# Shaping an antibody against a fungal SAM domain-containing protein

The target is a SAM domain-containing protein from Rhizophagus irregularis, possibly just one domain of it.

Target sequence: MDLRKHIESWTSKELASFLKRQKLQVLHLEANDFSILNNKRITGSSFLHISKDDLRRSGLELGPIIEIYSLKEKIVSVINRIETNPSAEYEKDIIYYISN

Starting antibody Fv: VH: EVQLVESGGGLVQPGGSLRLSCAASGYTASYAFINWVRQAPGKGLEWMGWISTSNGKTIYADSVKGRFTFSLDTSKSTAYLQMNSLRAEDTAVYYCARRDLLMMEEYWGQGTLVTVSS VL: DIQMTQSPSSLSASVGDRVTITCKASQNINKRLAWYQQKPGKAPKALIYSASLLYSGVPYRFSGSGSGTDFTLTISSLQPEDFATYYCQQDYKYPETFGQGTKVEIK

The predicted pose of the binder on its target:
């Protein structure tokens, strides 16, 4: 299962778990922000296509919107780079970049 | 709960072959890197390489390249290590470890002992 | 290949002591360093990734620091269950390599 399909298979609970791990590293989100995303049933598939306007309409404040959208763009960029150069060595290094 | 169980270890003569299994339970096949690591008796850890569950690509350490082959059976959630042309210095406990770099999770099996001796 | 050198090779400490283990890489590995704990007869357990980030479920008395070539694992208040051998590992460049280990004994 390639990286895109793997992330697209995430339930809203799995996506929330991923985002919470990013909170320990890079994201400055609060519990209410996760509640908002979960209540809107944002899955991995939804997340990869989400817009800033979608996030604003969900009820998130500007700070969380910017952080979540920036992370999504980073992940989409990583997926695209792997798909254009599918070396195993390159894939691991690029994925490691998401988590750091 | 995710568990990894290695099996297939045992006594083999130099020049012989052996296939190890690393069976996963508690989850379906997912996006990860299955690492093989060995530890000679009383010694430290040696990384042998990994196989990607996403595309089956492999990286081998030079010490095992050409003699060892990693493979997957995704229908059984099992990784395999085929060891050929075994030498006395291959005597070790062999571990498999599943690394998920997205979720930052890492699970290890209990290890299986391979002894290469006349 | 990148050599990982741990210091000390072994140490003895009392419960409650602050314990520091160092790991030196033979070349720059940025922050691509992990720490593992291994008890006799058991598989290694991952403690820290990316030099300083704890895996879920790892007690907060464990911490890591460093970047480049010099890295440190610290146990702020040693507990009886921390008797083990500790390994650092880099995954910056293939082959991935482990340090030789540091054995921590409880007095």
């Amino acid at each position: 299962m390639d990286l895109r399909k793997h992330i697209e298979s995430w339930t809203s609970k799995e996506l929330a778990s991923f985002l919470k791990r990013q909170k320990l590293q890079v994201l400055h989100l609060e519990a209410n922000d996760f509640s908002i995303l979960n209540n809107k049933r944002i899955t991995g598939s939804s997340f990869l296509h989400i817009s800033k306007d979608d996030l604003r309409r969900s009820g998130l404040e500007l700070g969380p919107i910017i952080e979540i959208y920036s992370l999504k763009e980073k992940i989409v960029s990583v997926i695209n780079r792997i798909e254009t150069n599918p070396s195993a060595e390159y894939e691991k290094d690029i994925i490691y970049y998401i988590s750091n | 709960e995710v568990q990894l169980v290695e099996s297939g270890g045992g006594l083999v003569q130099p020049g012989g072959s052996l296939r190890l299994s690393c069976a996963a339970s508690g989850y379906t096949a997912s996006y990860a890197f299955i690492n093989w690591v060995r530890q000679a008796p009383g010694k430290g850890l040696e990384w042998m390489g990994w196989i990607s569950t996403s595309n089956g690509k492999t990286i081998y350490a030079d010490s095992v390249k050409g003699r060892f082959t990693f493979s997957l059976d995704t229908s059984k959630s099992t990784a395999y290590l085929q060891m050929n042309s075994l030498r006395a210095e291959d005597t070790a406990v062999y571990y498999c470890a599943r690394r998920d770099l997205l979720m930052m999770e890492e699970y290890w099996g209990q290890g299986t002992l391979v002894t290469v001796s006349s | 290949d990148i050599q990982m050198t741990q210091s000390p090779s072994s140490l003895s400490a009392s419960v409650g002591d602050r314990v520091t283990i160092t790991c030196k890489a033979s070349q720059n590995i940025n922050k691509r360093l992990a720490w593992y704990q291994q008890k006799p007869g058991k598989a290694p357990k991952a403690l820290i990734y990316s030099a300083s980030l704890l895996y879920s479920g790892v007690p907060y008395r464990f911490s890591g620091s460093g970047s480049g070539t010099d890295f440190t694992l610290t146990i702020s208040s040693l507990q009886p269950e921390d008797f083990a051998t500790y390994y650092c590992q880099q995954d910056y460049k293939y082959p991935e390599t482990f340090g030789q280990g540091t054995k921590v004994e409880i007095k």

The site is largely helical, taking in the target's N-terminus, a stretch from Trp10 to Lys23, and another from Ile82 to Ser99. Numbering is sequential along each chain, and residues without a heavy-chain or light-chain label belong to the target.

Every structure and effect here is computed rather than measured. Each trial is compared with the parent sequence, the best design so far, and its swaps carry forward only where stated.

## 1. Heavy-chain S52L and L101I

Upon these swaps, the complex is predicted to form more readily. Heavy-chain Ser52 has no steady contact, whereas leucine packs against the target's Glu91, plausibly adding buried surface. Heavy-chain Ile101 keeps leucine's packing on Lys92, Ile95 and Tyr96 but loses a backbone hydrogen bond to Ser99. Both swaps enter the parent sequence.

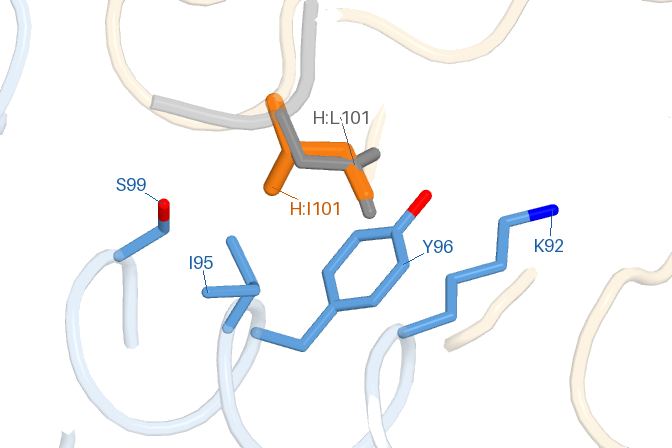
Heavy-chain L101I, old side chain gray and new orange, with target Lys92, Ile95, Tyr96 and Ser99 in blue. Here and below, any dashes link polar atoms that lie close in one sampled model; the discussion ignores those that don't recur across predictions.

## 2. Heavy-chain Y31F and L102Q

Adding these swaps should make binding far weaker. Heavy-chain Tyr31 hydrogen-bonds to Glu91 through a hydroxyl that phenylalanine lacks. Heavy-chain Leu102 lies against Ile7, Trp10, Phe18, Ile95 and Ile98, a greasy patch ill suited to polar glutamine. Either change could be responsible, and the variant has no reliable pose.

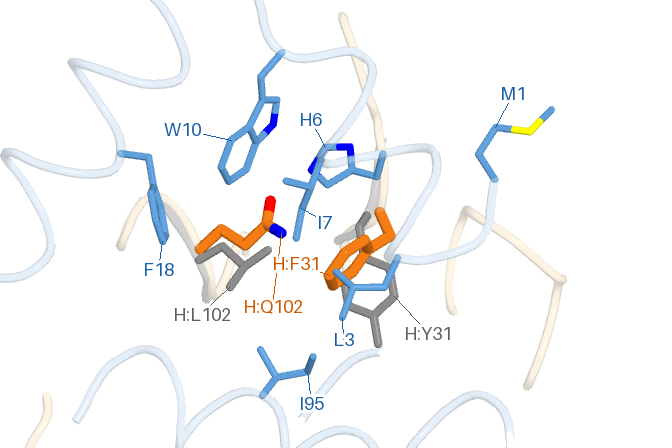
Heavy-chain Y31F and L102Q, laid onto the earlier pose, near target Leu3, His6, Trp10, Phe18 and Ile95.

## 3. Heavy-chain I101T and light-chain Y92W

Evaluated together, these swaps are predicted to hurt binding badly. Heavy-chain Thr101 only brushes Ile94 and Ile95, giving up isoleucine's packing on Lys92, Ile95 and Tyr96. Light-chain Trp92 reaches Tyr96, where tyrosine merely grazed Asp93. That gain apparently cannot offset a smaller, more polar residue at heavy-chain 101.

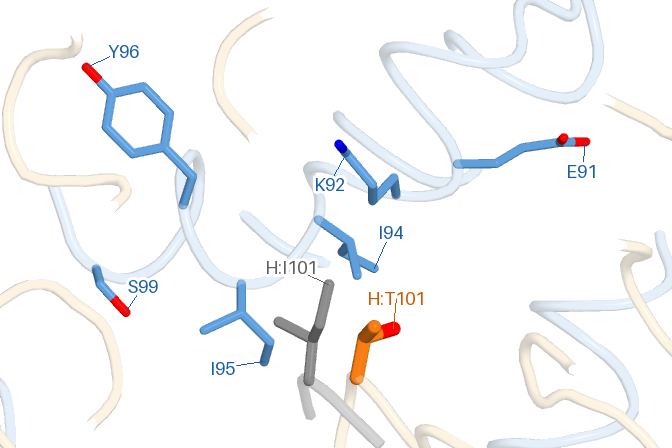
Heavy-chain I101T with target Lys92, Ile94, Ile95 and Tyr96.

## 4. Heavy-chain F33Y and light-chain Y94R

Here's what this pair does in the model: it lowers affinity sharply. Heavy-chain Tyr33 still packs on Lys92 and adds a hydrogen bond to its backbone. Light-chain Arg94 trades packing on Glu89 for a salt bridge. These attractive contacts do not explain the drop, though heavy-chain Tyr31 also leaves Ile95 and heavy-chain Ile59 leaves Glu89.

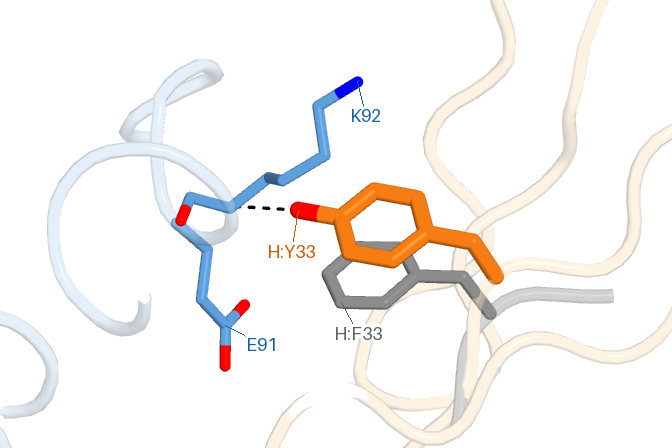
Heavy-chain F33Y with target Glu91 and Lys92.

## 5. Heavy-chain Y31L and S54Y

This form of the binder is expected to grip the target far less tightly. No dependable pose emerges. Leucine removes the heavy-chain Tyr31 ring that rests on Leu3, His6, Glu91 and Ile95, along with its hydroxyl. Tyrosine may crowd the spot where heavy-chain Ser54 makes a backbone hydrogen bond with Met1.

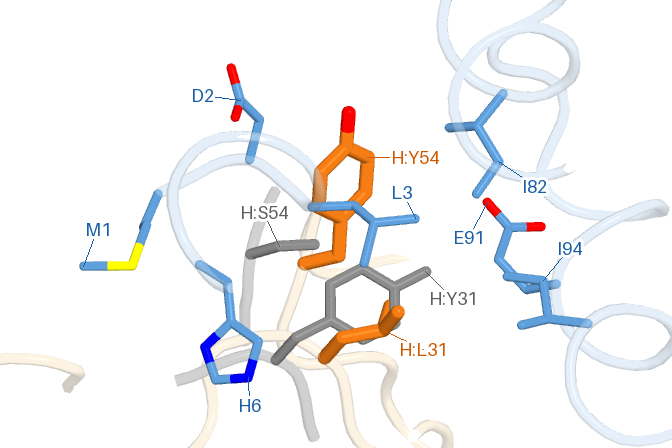
Heavy-chain Y31L and S54Y with target Met1, Leu3, His6 and Glu91.

## 6. Heavy-chain S30Q and M104T

With these swaps, the modelled complex forms much less readily. Heavy-chain Ser30 only skims His6, while heavy-chain Met104 packs against Arg21 and Gln22. Short, branched threonine may lack methionine's reach, or glutamine may be too large, but the pose is too uncertain to tell.

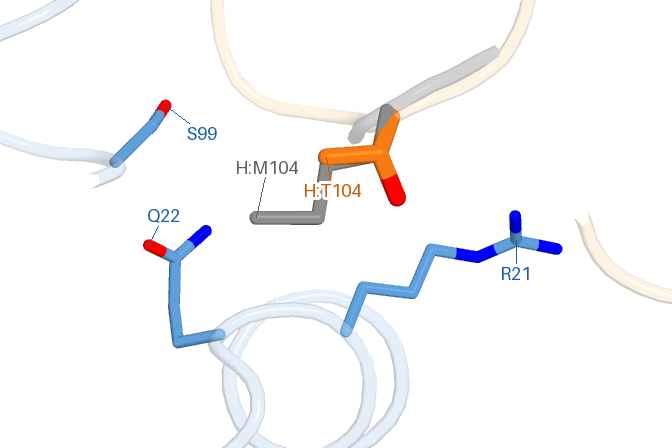
Heavy-chain M104T, laid onto the earlier pose, near target Arg21, Gln22 and Ser99.

## 7. Heavy-chain N55Y and I101L

Adding these swaps should make binding tighter. Heavy-chain 55 exchanges asparagine's hydrogen bond to Glu91 for tyrosine's packing on Asp2. Heavy-chain 101 returns to leucine, covering the same three residues as isoleucine. The new ring is the likelier contributor, though untested alone, and the gain comes despite heavy-chain Glu105 losing its salt bridge to Arg21. Both swaps join the parent sequence.

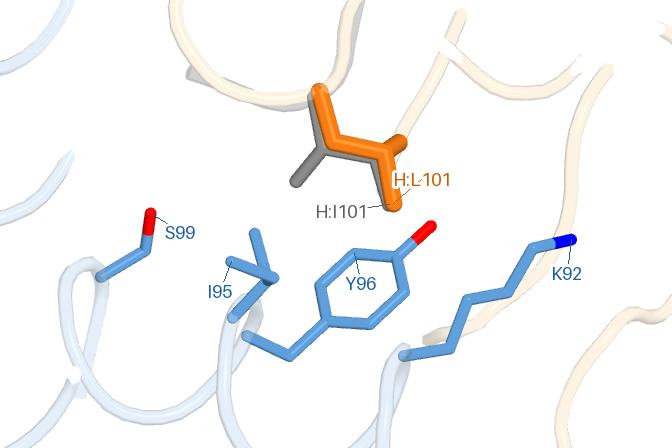
Heavy-chain I101L with target Lys92, Ile95, Tyr96 and Ser99.

## 8. Heavy-chain S30G and light-chain L53G

On evaluation, this pair helps predicted binding. Both swaps remove packing: heavy-chain 30 eases off Met1, and light-chain 53 lets go of Leu24 and Gln25. Meanwhile, heavy-chain Ser54 and Tyr55 gain hydrogen bonds to the backbones of Met1 and Leu3, respectively. The glycines may let the antibody settle better against the target's N-terminus, and both pass into the parent sequence.

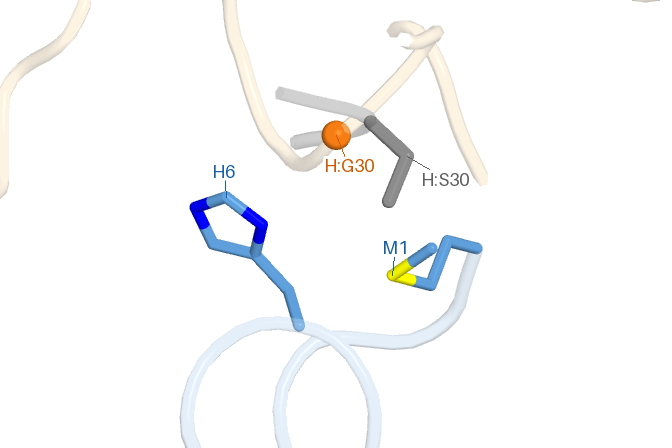
Heavy-chain S30G with target Met1 and His6.

## 9. Heavy-chain L52F and light-chain S56Q

Here's what these swaps are predicted to do: they lower affinity. Heavy-chain Phe52 packs on Glu91 as leucine does, and light-chain Gln56 hydrogen-bonds to Arg21, which serine hardly reaches. However, heavy-chain Phe33, Trp50 and Tyr55 each lose a contact, suggesting that the larger ring disturbs its neighbors.

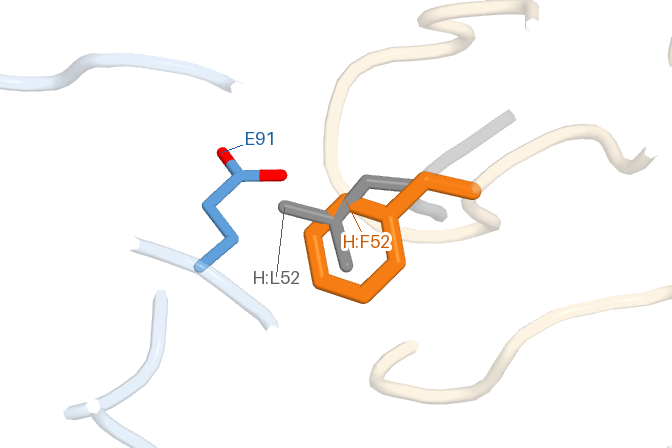
Heavy-chain L52F with target Glu91.

## 10. Heavy-chain G30R and L52S

This form is predicted to hold the target far less tightly. Heavy-chain Arg30 goes beyond glycine's glancing contacts, packing on His6 and forming a salt bridge with Glu14. Heavy-chain Ser52 hydrogen-bonds to Glu91 instead of packing against it. Together with trial 1, this hints that leucine's packing matters, although arginine may carry its own cost.

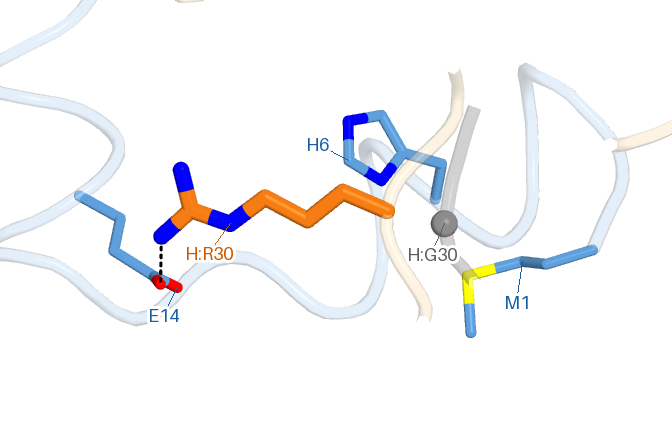
Heavy-chain G30R with target Met1, His6 and Glu14.

## 11. Heavy-chain T58S and M103Q

Upon these swaps, the complex is expected to form far less readily. Heavy-chain 58 loses only a faint touch on Ala88. Heavy-chain Met103, however, packs on Trp10, Glu14 and Phe18, whereas glutamine ends up against Lys74 in a different pose. A polar amide probably suits that aromatic patch poorly.

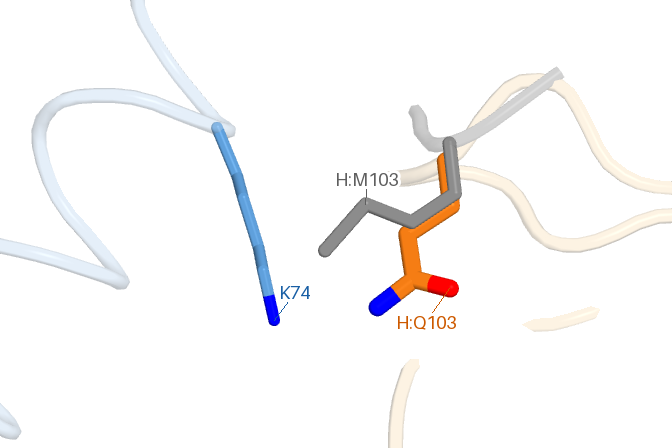
Heavy-chain M103Q near target Lys74, with the old binder laid onto the new pose.

## 12. Heavy-chain S54Y and light-chain D91W

Adding this pair should weaken binding greatly. Light-chain Asp91 forms a salt bridge with Lys92 and hydrogen-bonds to Tyr96, and tryptophan discards the carboxylate that suits both. Heavy-chain Ser54 nestles against Met1. As with S54Y in trial 5, no trustworthy pose appears, though each case includes a second swap.

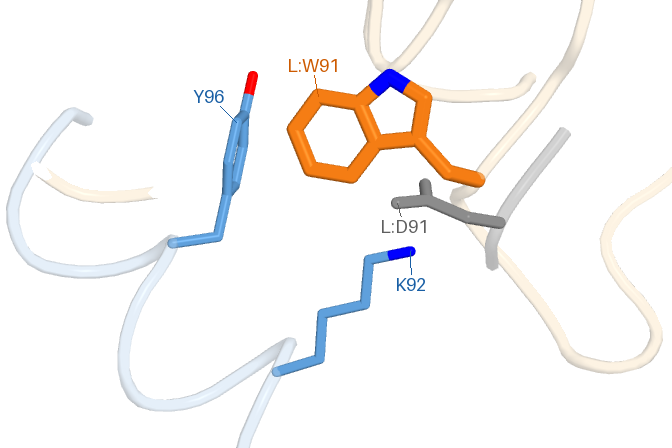
Light-chain D91W with target Lys92 and Tyr96.

## 13. Heavy-chain M103W and light-chain S56N

When evaluated, these swaps hurt predicted binding severely. Light-chain 56 loses its marginal contact with Arg21. Heavy-chain Trp103 abandons methionine's patch and packs on Val26 and Lys74 in an altered pose. Since glutamine also leaves this patch, it seems to need a side chain that is both nonpolar and slender.

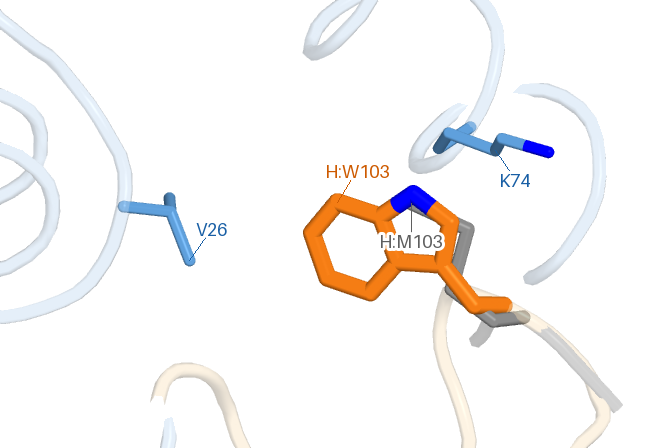
Heavy-chain M103W near target Val26 and Lys74, with the old binder laid onto the new pose.

## 14. Heavy-chain Y55D and light-chain S56N

Here's what this pair does to computed affinity: it lowers it steeply. Heavy-chain Tyr55 packs on Asp2, Leu3 and Ile82 and hydrogen-bonds to the Leu3 backbone. Aspartate forfeits all this and puts negative charge near Glu91, the likely problem. Light-chain Asn56, like serine, scarcely meets Arg21.

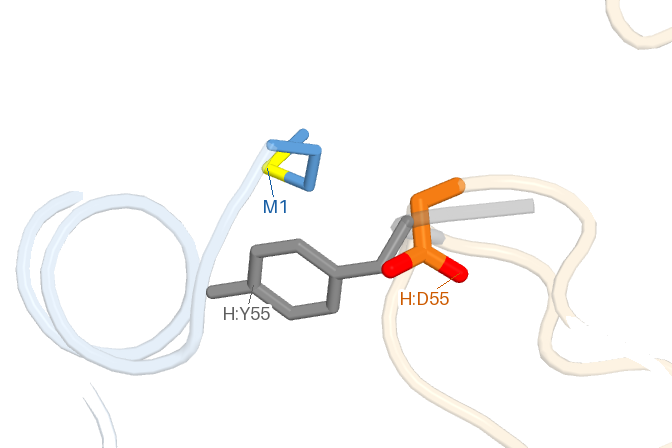
Heavy-chain Y55D near target Met1, with the old binder laid onto the new pose.

## 15. Light-chain S50L and D91Y

This form should grip the target much less tightly. Light-chain 50 makes only glancing contacts as either residue. Light-chain Tyr91 still packs on Tyr96 but loses aspartate's hydrogen bond to it and the salt bridge to Lys92. Alongside trial 12, this suggests that an aromatic ring cannot replace the acid.

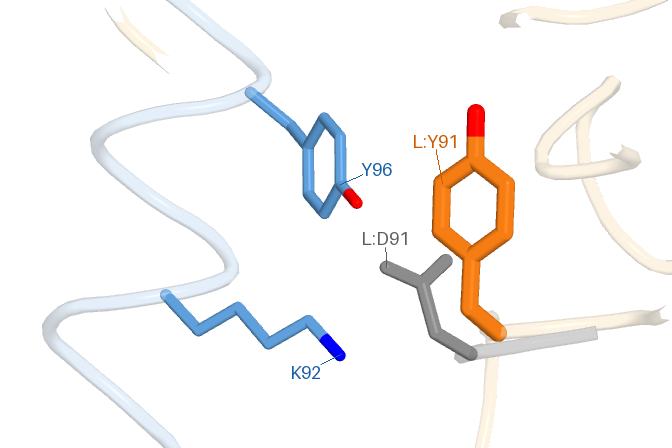
Light-chain D91Y with target Lys92 and Tyr96.

## 16. Heavy-chain K57R and light-chain E96S

After these swaps, the modelled complex forms far less readily. Heavy-chain Arg57 keeps lysine's salt bridge to Glu91 but loses its packing there and its hydrogen bond to the Asn85 backbone. Light-chain Ser96 cannot sustain glutamate's salt bridge to Lys92. That lost charge pair plausibly matters, especially with positive heavy-chain Arg99 near Lys92.

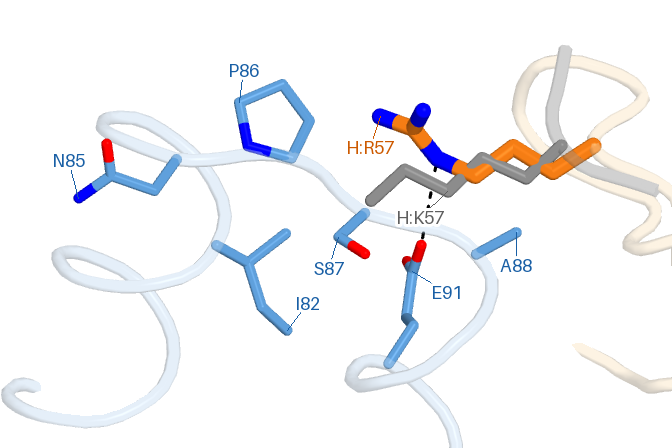
Heavy-chain K57R with target Asn85, Ala88 and Glu91.

## What the target asks of a binder

The best design comes from trial 8, carrying heavy-chain S30G, S52L and N55Y plus light-chain L53G. It has a confidently modelled interface and is predicted to bind far better than the start.

Final design: VH: EVQLVESGGGLVQPGGSLRLSCAASGYTAGYAFINWVRQAPGKGLEWMGWILTSYGKTIYADSVKGRFTFSLDTSKSTAYLQMNSLRAEDTAVYYCARRDLLMMEEYWGQGTLVTVSS VL: DIQMTQSPSSLSASVGDRVTITCKASQNINKRLAWYQQKPGKAPKALIYSASGLYSGVPYRFSGSGSGTDFTLTISSLQPEDFATYYCQQDYKYPETFGQGTKVEIK

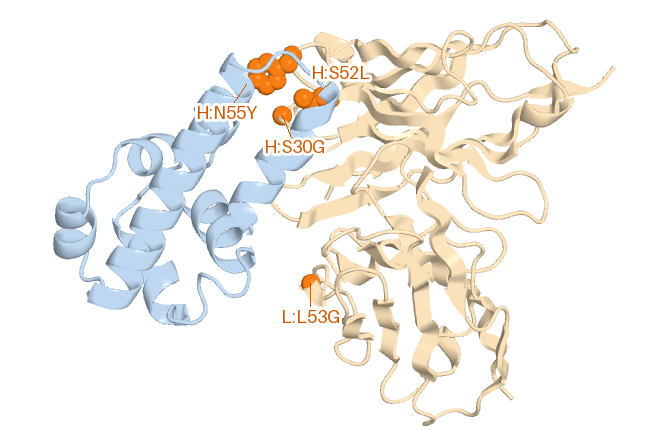
The final complex, target pale blue and binder pale orange, with side chains that differ from the start as orange spheres.

Because swaps come in pairs, preferences at single positions remain inferences. The predictions favor acids at light-chain 91 and 96 facing the target's Lys92. Around Glu91, they favor heavy-chain Tyr31, Phe33, Leu52 and Lys57, a mix of packing, hydrogen bonding and opposite charge. Near the N-terminus, they favor small residues at heavy-chain 30 and 54 and tyrosine at heavy-chain 55.

The nonpolar surfaces appear to want leucine or isoleucine at heavy-chain 101, against Ile95 and Tyr96, and heavy-chain Leu102 and Met103 against Trp10 and Phe18.

The predictions discourage polar replacements at heavy-chain 101 to 103, bulky rings at heavy-chain 52, 54 and 103 or light-chain 91, and an acid at heavy-chain 55. A new salt bridge or hydrogen bond is no guarantee of improvement, particularly when existing packing is lost.